# Substitutions in a minibinder against a Pseudomonadota terminase

Target terminase, possibly a single domain of the protein: MKGRKPASENVVPLKPEDGQGANFEARALAKARELRPDELPFDVRAIWDRLAPGLCDPRKNRLNEINAYMFEQLCWTIARHERLRLDVREGGETYESETRNGKQLKSRPEVSQLNETWRQIRALASDFGMTPSAERGLQATGQLGFEFPTDDGFD

Starting minibinder, 65 residues: DDEEIYELAKRLANSPDPDLRNGASVFLKMFNAAREVGDEEEEEDLVEMFERFLRRWRRRRRRRQ

The site centred on a helical stretch of the target carrying Tyr69, Met70, Glu72, Gln73, Trp76 and Arg80, a mix of aromatic, aliphatic and polar side chains. Target Glu116, Gln120 and Leu124 lay alongside, with loops around Pro37 and Ile66 nearby. The binder met this surface with helices 2 and 3. All structures and binding outcomes here are predictions, with no experimental measurements behind them. Each mutant was made from, and compared with, the parent sequence, meaning the best design up to that point.

## Helix 3 and the start of helix 2

The p.Glu42Leu + p.Asp45Gln + p.Leu46Gln mutant far outperformed the starting sequence in predicted binding. Binder Leu46 had only grazed target Gln73, whereas Gln46 hydrogen-bonded to it. Binder Leu42 and Gln45 stayed against target Arg80 and Trp76, respectively, giving up a hydrogen bond to Thr77 and a salt bridge to Arg83. The binder also shifted, reaching target Glu65 and Ile66 and losing backbone hydrogen bonds to Gln113. This mutant alone could not divide the credit, and all three substitutions were carried forward.

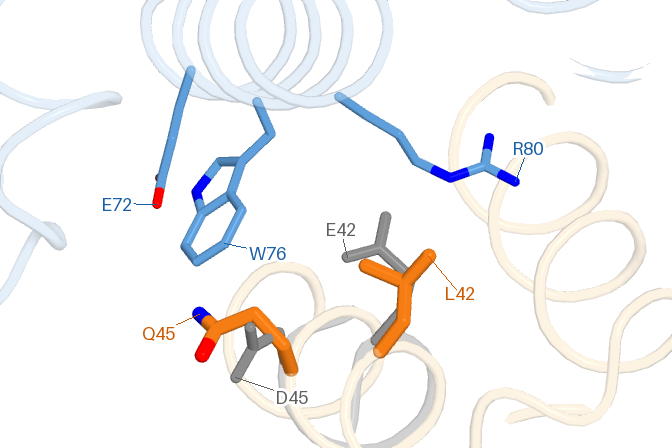
Binder p.Glu42Leu and p.Asp45Gln near target Glu72, Trp76 and Arg80, with the old binder overlaid on the new pose, old side chains gray, new ones orange and target residues blue. Throughout, dashed lines are the polar contacts of just the one model drawn; the discussion ignores those that don't recur across predictions.

With p.Asp19Glu on the binder, predicted binding went up relative to the parent sequence. Binder Asp19 had rested on target Ile66, and glutamate, one methylene longer, reached Glu65 as well. Since both glutamates are acidic, reach seemed a likelier benefit than charge. Binder Pro18 also met target Ile66, and the binder's Phe50 backbone hydrogen-bonded to target Tyr69, although binder Val37, Arg52 and Arg60 lost contacts. Glu19 joined the parent sequence.

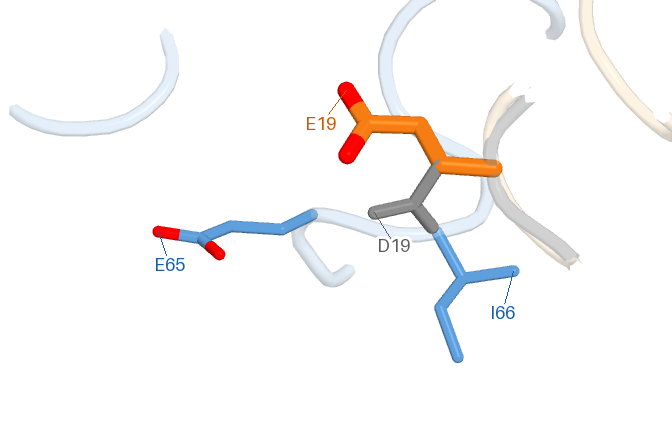
Binder p.Asp19Glu beside target Glu65 and Ile66, with the old binder overlaid on the new pose.

The reversion p.Gln46Leu was predicted to make the binder engage the target far worse. Leucine could not hydrogen-bond to target Gln73 and only brushed it and Tyr69. Target Tyr69 also lost its packing with binder Met49 and its hydrogen bond with binder Phe50. This mutant isolated position 46, suggesting that a polar partner for target Gln73 helped seat helix 3. Gln46 was kept.

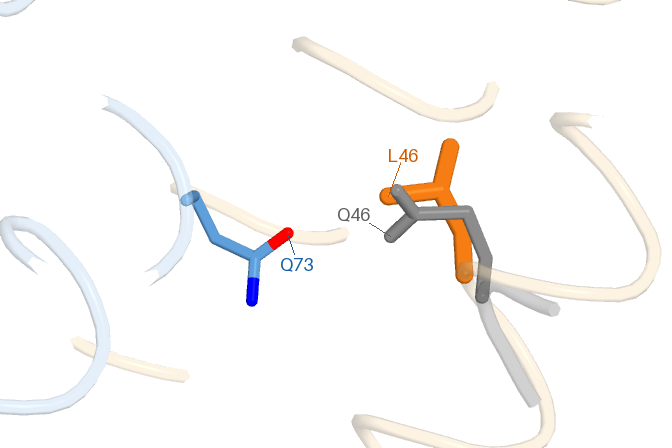
Binder p.Gln46Leu opposite target Gln73.

The p.Glu19Leu + p.Gln46Leu + p.Phe53Leu mutant fell far short of the parent sequence in modelled binding. Binder Leu19 kept only a faint contact with target Ile66, the hydrogen bond to target Gln73 disappeared, and binder Leu53 still lay on target Tyr69. Losing Gln46 had been very costly by itself, so the other substitutions could not be judged. None was retained.

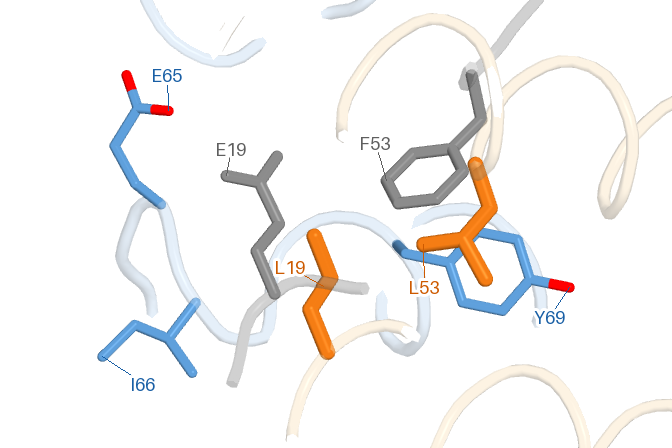
Binder p.Glu19Leu and p.Phe53Leu with target Glu65, Ile66 and Tyr69.

## Around target Tyr69 and Met70

With p.Gly23Ala in helix 2, predicted binding stayed flat. The added methyl group turned a marginal contact with target Tyr69 into packing. There appeared to be room for it but no clear benefit, and Gly23 stayed.

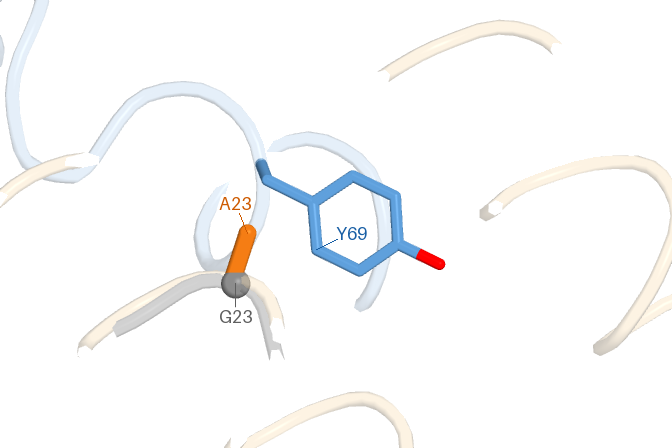
Binder p.Gly23Ala next to target Tyr69.

The helix 3 substitution p.Phe53Ala made little difference to computed binding. Alanine still touched target Tyr69, and binder Trp57 now lay against that ring too, perhaps compensating for the missing phenyl group. The parent sequence kept Phe53.

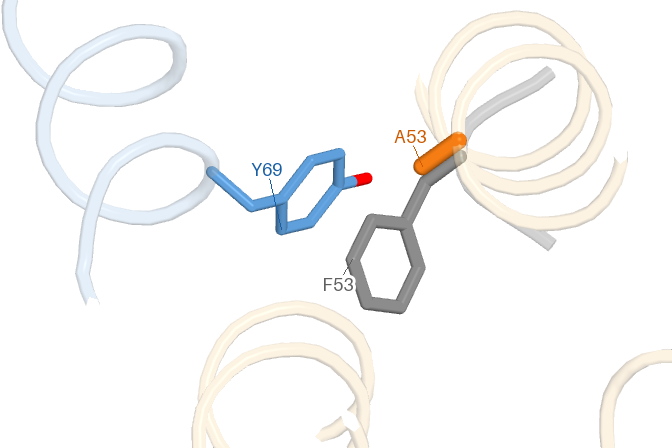
Binder p.Phe53Ala next to target Tyr69.

The p.Asn22Leu mutant paralleled the parent sequence in predicted binding. Binder Asn22, in helix 2, had skimmed target Ile66, Asn67 and Met70, and leucine settled against them, while binder Met49 lost its packing with target Tyr69. Gain and loss may have cancelled, and the substitution was not adopted.

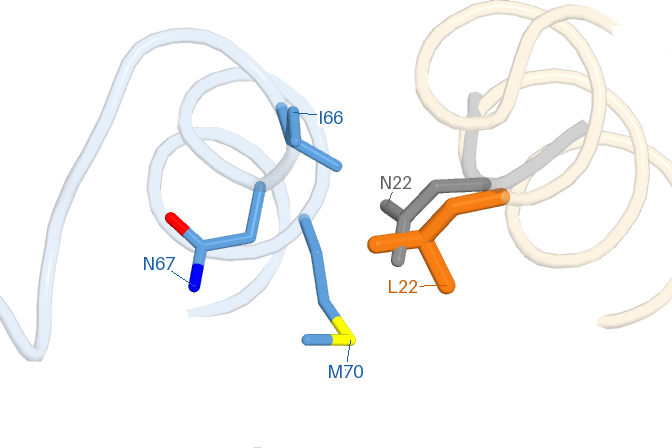
Binder p.Asn22Leu among target Ile66, Asn67 and Met70.

## The target's loops and the Gln120 flank

With p.Met30Asn + p.Phe53Val + p.Arg56Trp, predicted binding dropped steeply. Binder Met30 had spanned target Gln73 and Gln120, but the shorter asparagine reached only Gln120. Binder Val53 remained on target Tyr69, while Trp56 lost the contact that arginine had made with target Pro37. The pose shifted, drawing binder Val26 off target Tyr69 and Gln73. The loss could not be pinned on one substitution, and the set was dropped.

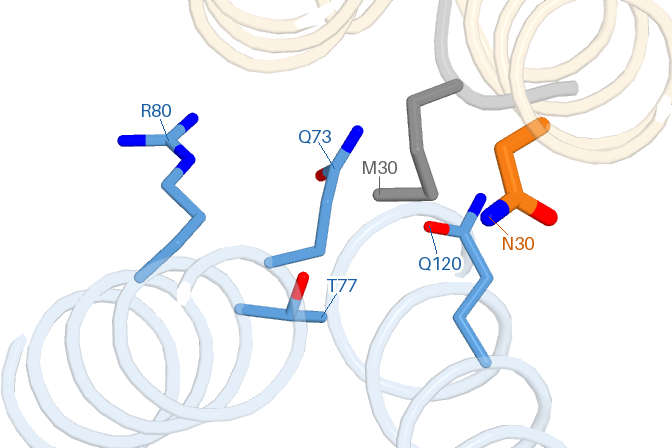
Binder p.Met30Asn with target Gln73, Thr77, Arg80 and Gln120.

Together, p.Glu19Phe + p.Ala33Gln + p.Arg52Lys were predicted to make binding far weaker. Binder Phe19 still covered target Glu65 and Ile66. At two previously marginal positions, binder Gln33 hydrogen-bonded to target Gln120 and binder Lys52 to the backbone of target Asp38. However, the binder lost the Pro18 contact and Phe50 hydrogen bond that had arrived with Glu19. These mixed changes did not explain so large a decline, and the parent sequence stood.

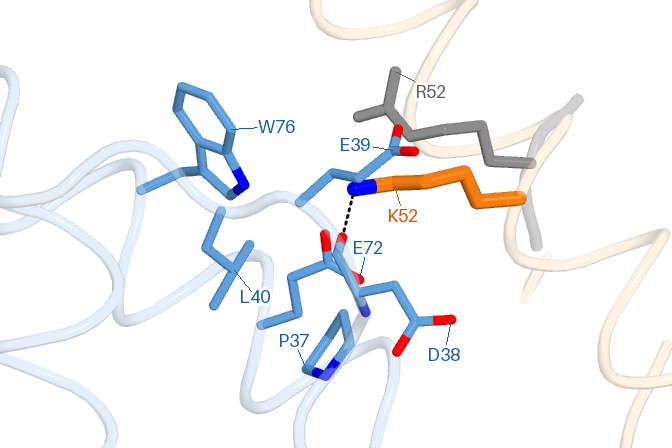
Binder p.Arg52Lys near the target's Pro37 to Leu40 segment, Glu72 and Trp76.

The p.Glu19Thr + p.Gln45Ala + p.Phe50Asp mutant greatly underperformed the parent sequence in computed binding. It could not be placed reliably on the target, so its contacts were unknown. The replaced residues had touched target Glu65 and Ile66, Trp76, and Tyr69, respectively. Smaller side chains and a charge in place of an aromatic ring might each have contributed, and none was kept.

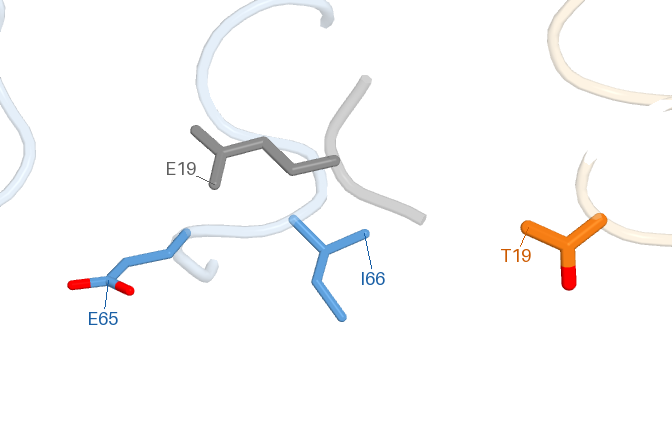
Binder p.Glu19Thr overlaid on the parent pose, beside target Glu65 and Ile66.

With p.Phe50Met, predicted binding held level. The binder's ring contact with target Tyr69 disappeared, but its backbone hydrogen bond to that residue survived. An aromatic side chain therefore seemed dispensable when another hydrophobic one replaced it. Phe50 was retained.

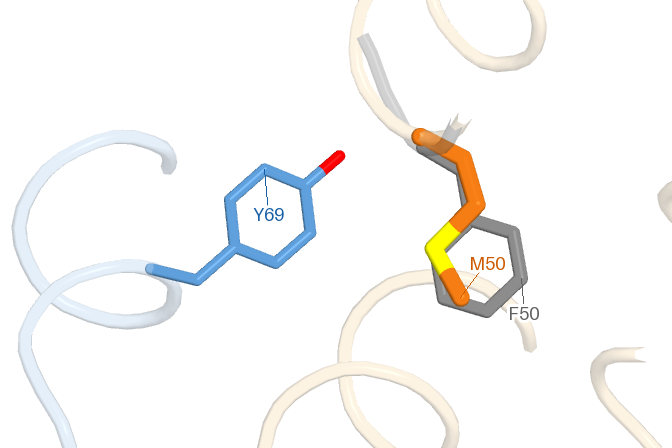
Binder p.Phe50Met beside target Tyr69.

The combination p.Glu19His + p.Gln46Asp + p.Phe53Glu made expected binding far worse. No trustworthy arrangement of the complex emerged, so contacts could not explain the result. Replacing the partner of target Gln73 with a shorter, charged residue was one plausible cause, and putting an acid where a ring had met target Tyr69 was another. The parent sequence was unchanged.

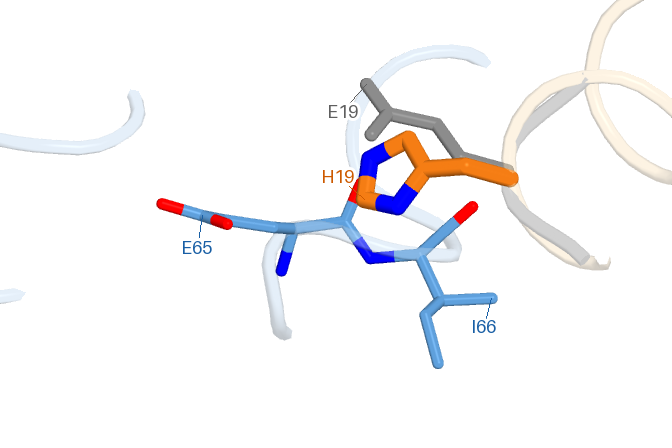
Binder p.Glu19His overlaid on the parent pose, beside target Glu65 and Ile66.

The p.Arg56Lys mutant roughly matched the parent sequence in predicted binding. Lysine preserved the positive charge late in helix 3 but only grazed target Pro37, where arginine had packed. Close contact there appeared to matter little, and Arg56 stayed.

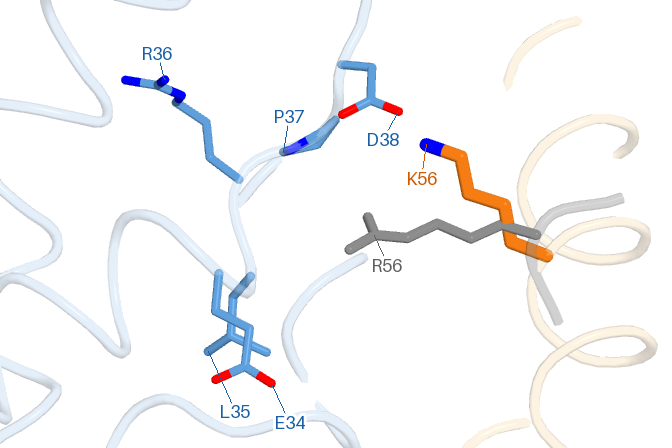
Binder p.Arg56Lys near target Glu34, Leu35, Arg36, Pro37 and Asp38.

With p.Arg52Glu, modelled binding was essentially flat. Binder Arg52 had only fleeting contact with target Glu39, Glu72 and Trp76, and glutamate made no persistent contact. This position was probably too loosely engaged for a charge reversal to count. The substitution was not carried forward.

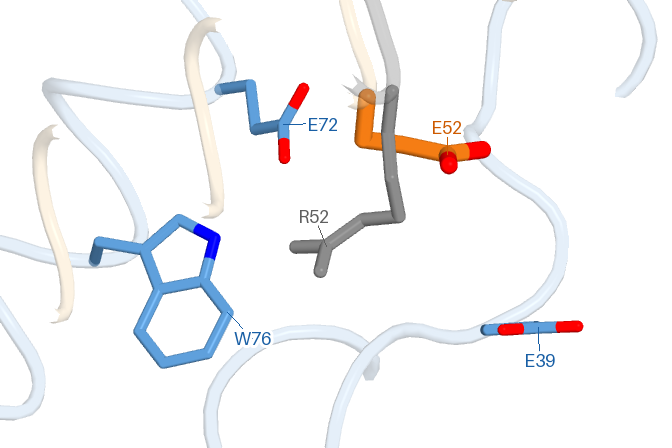
Binder p.Arg52Glu with target Glu39, Glu72 and Trp76.

## Facing target Gln73

The substitution p.Val26Thr was predicted to leave binding much the same. Threonine has nearly the branched shape of valine, and it sat against the same target residues, Tyr69, Met70 and Gln73. Shape seemed more important than strict hydrophobicity at this helix 2 position. Val26 remained.

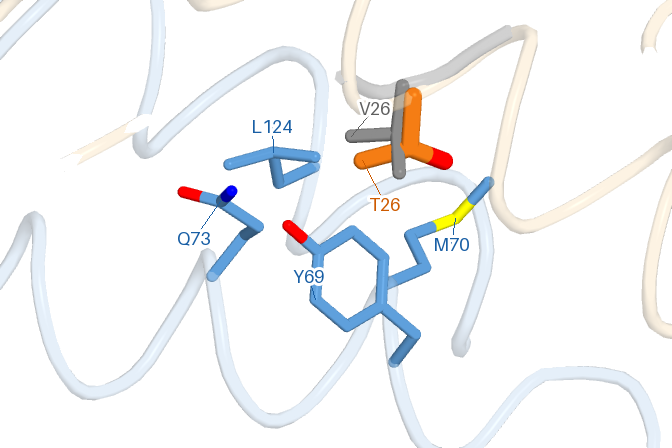
Binder p.Val26Thr with target Tyr69, Met70, Gln73 and Leu124.

The p.Phe27Arg mutant trailed far behind the parent sequence in predicted binding. Binder Phe27, in helix 2, had scarcely touched target Tyr69 and Gln73, whereas arginine hydrogen-bonded to both. Yet binder Gln46 lost its own bond to Gln73, and binder Gln45 and Met49 lost packing with target Trp76 and Tyr69, respectively. Arginine may have displaced more useful interactions, and it was not adopted.

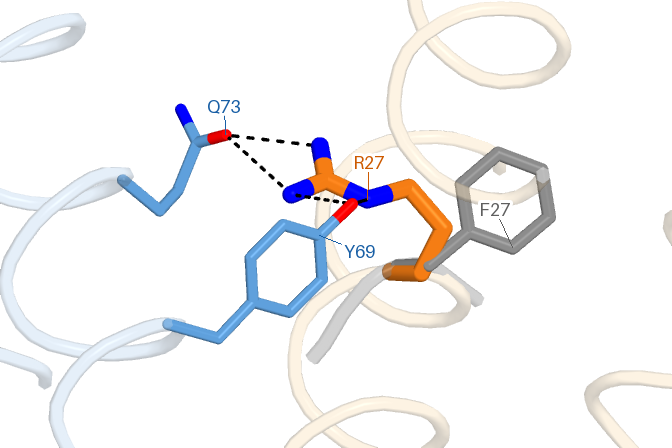
Binder p.Phe27Arg facing target Tyr69 and Gln73.

With p.Ala33Gly + p.Met49Glu + p.Arg64Lys, computed binding went down. Binder Met49 had stretched across target Tyr69, Glu72, Gln73 and Trp76. Glutamate kept only the Trp76 packing and brought its negative charge close to target Glu72. Binder position 33 remained marginal, and position 64 had no lasting contact either way. Lost packing and repulsion at position 49 offered the likeliest explanation, though this was not isolated and glycine can weaken a helix. All three were set aside.

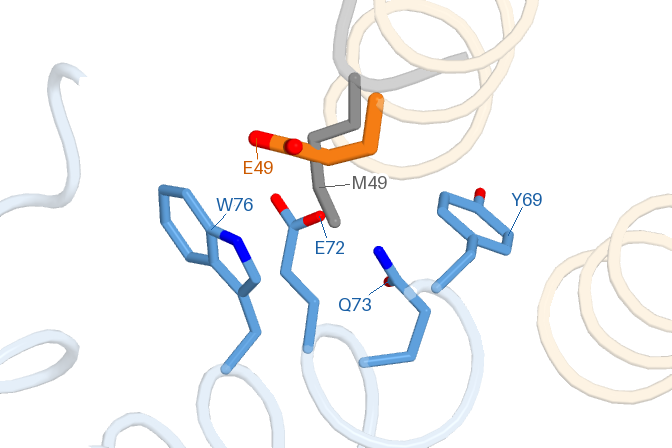
Binder p.Met49Glu among target Tyr69, Glu72, Gln73 and Trp76.

The substitution p.Phe27Leu made predicted binding far weaker. Leucine only skimmed target Tyr69, and neighbouring binder Val26 lost its packing there, while binder Asp39 met target Gln113. These small changes did not account for the size of the loss. Since both arginine and leucine fared poorly, the phenyl ring may have braced the binder's helices in their binding arrangement. Phe27 was kept.

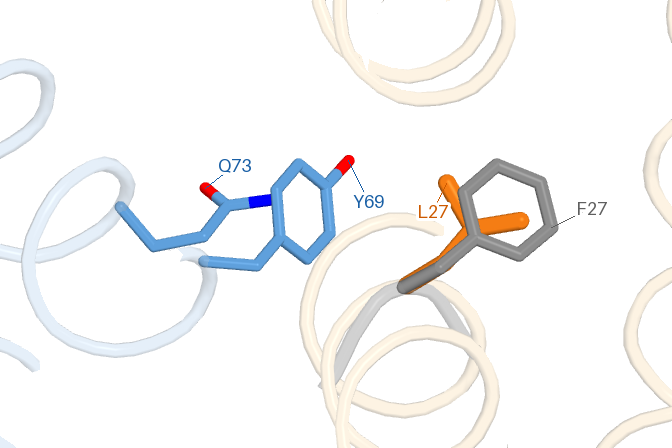
Binder p.Phe27Leu facing target Tyr69 and Gln73.

## The whole interface

The best design carried p.Asp19Glu + p.Glu42Leu + p.Asp45Gln + p.Leu46Gln. It was predicted to bind far better than the starting sequence, with a confidently modelled interface.

Final sequence: DDEEIYELAKRLANSPDPELRNGASVFLKMFNAAREVGDEELEEQQVEMFERFLRRWRRRRRRRQ

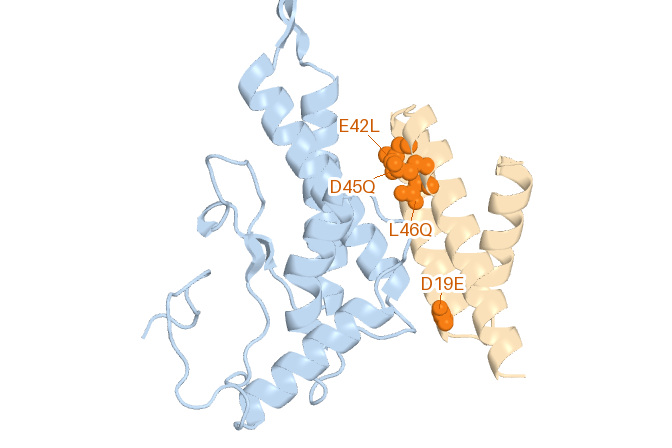
The final complex, with the target pale blue, the binder pale orange and side chains that differ from the start as orange spheres.

The predictions favored a binder with glutamine at position 46 to hydrogen-bond with target Gln73, phenylalanine at 27 despite its slight direct contact, and glutamate over aspartate at 19 to reach the target's Glu65 and Ile66 loop. On weaker evidence from combined substitutions, they favored long, uncharged methionines at binder positions 49 and 30, spanning the surface around target Gln73. Binder Leu42 and Gln45 covered target Arg80 and Trp76, though neither was tested alone.

Binder position 26 accepted either valine or threonine and position 50 either phenylalanine or methionine, while the single substitutions at 22, 23, 52, 53 and 56 changed little. The predictions disfavored leucine at binder position 46, arginine or leucine at 27 and, less certainly, an acid at 49 beside target Glu72. Extra contacts alone did not ensure better predicted binding, and the favored designs preserved the pairing of binder Gln46 with target Gln73 and the packing around it.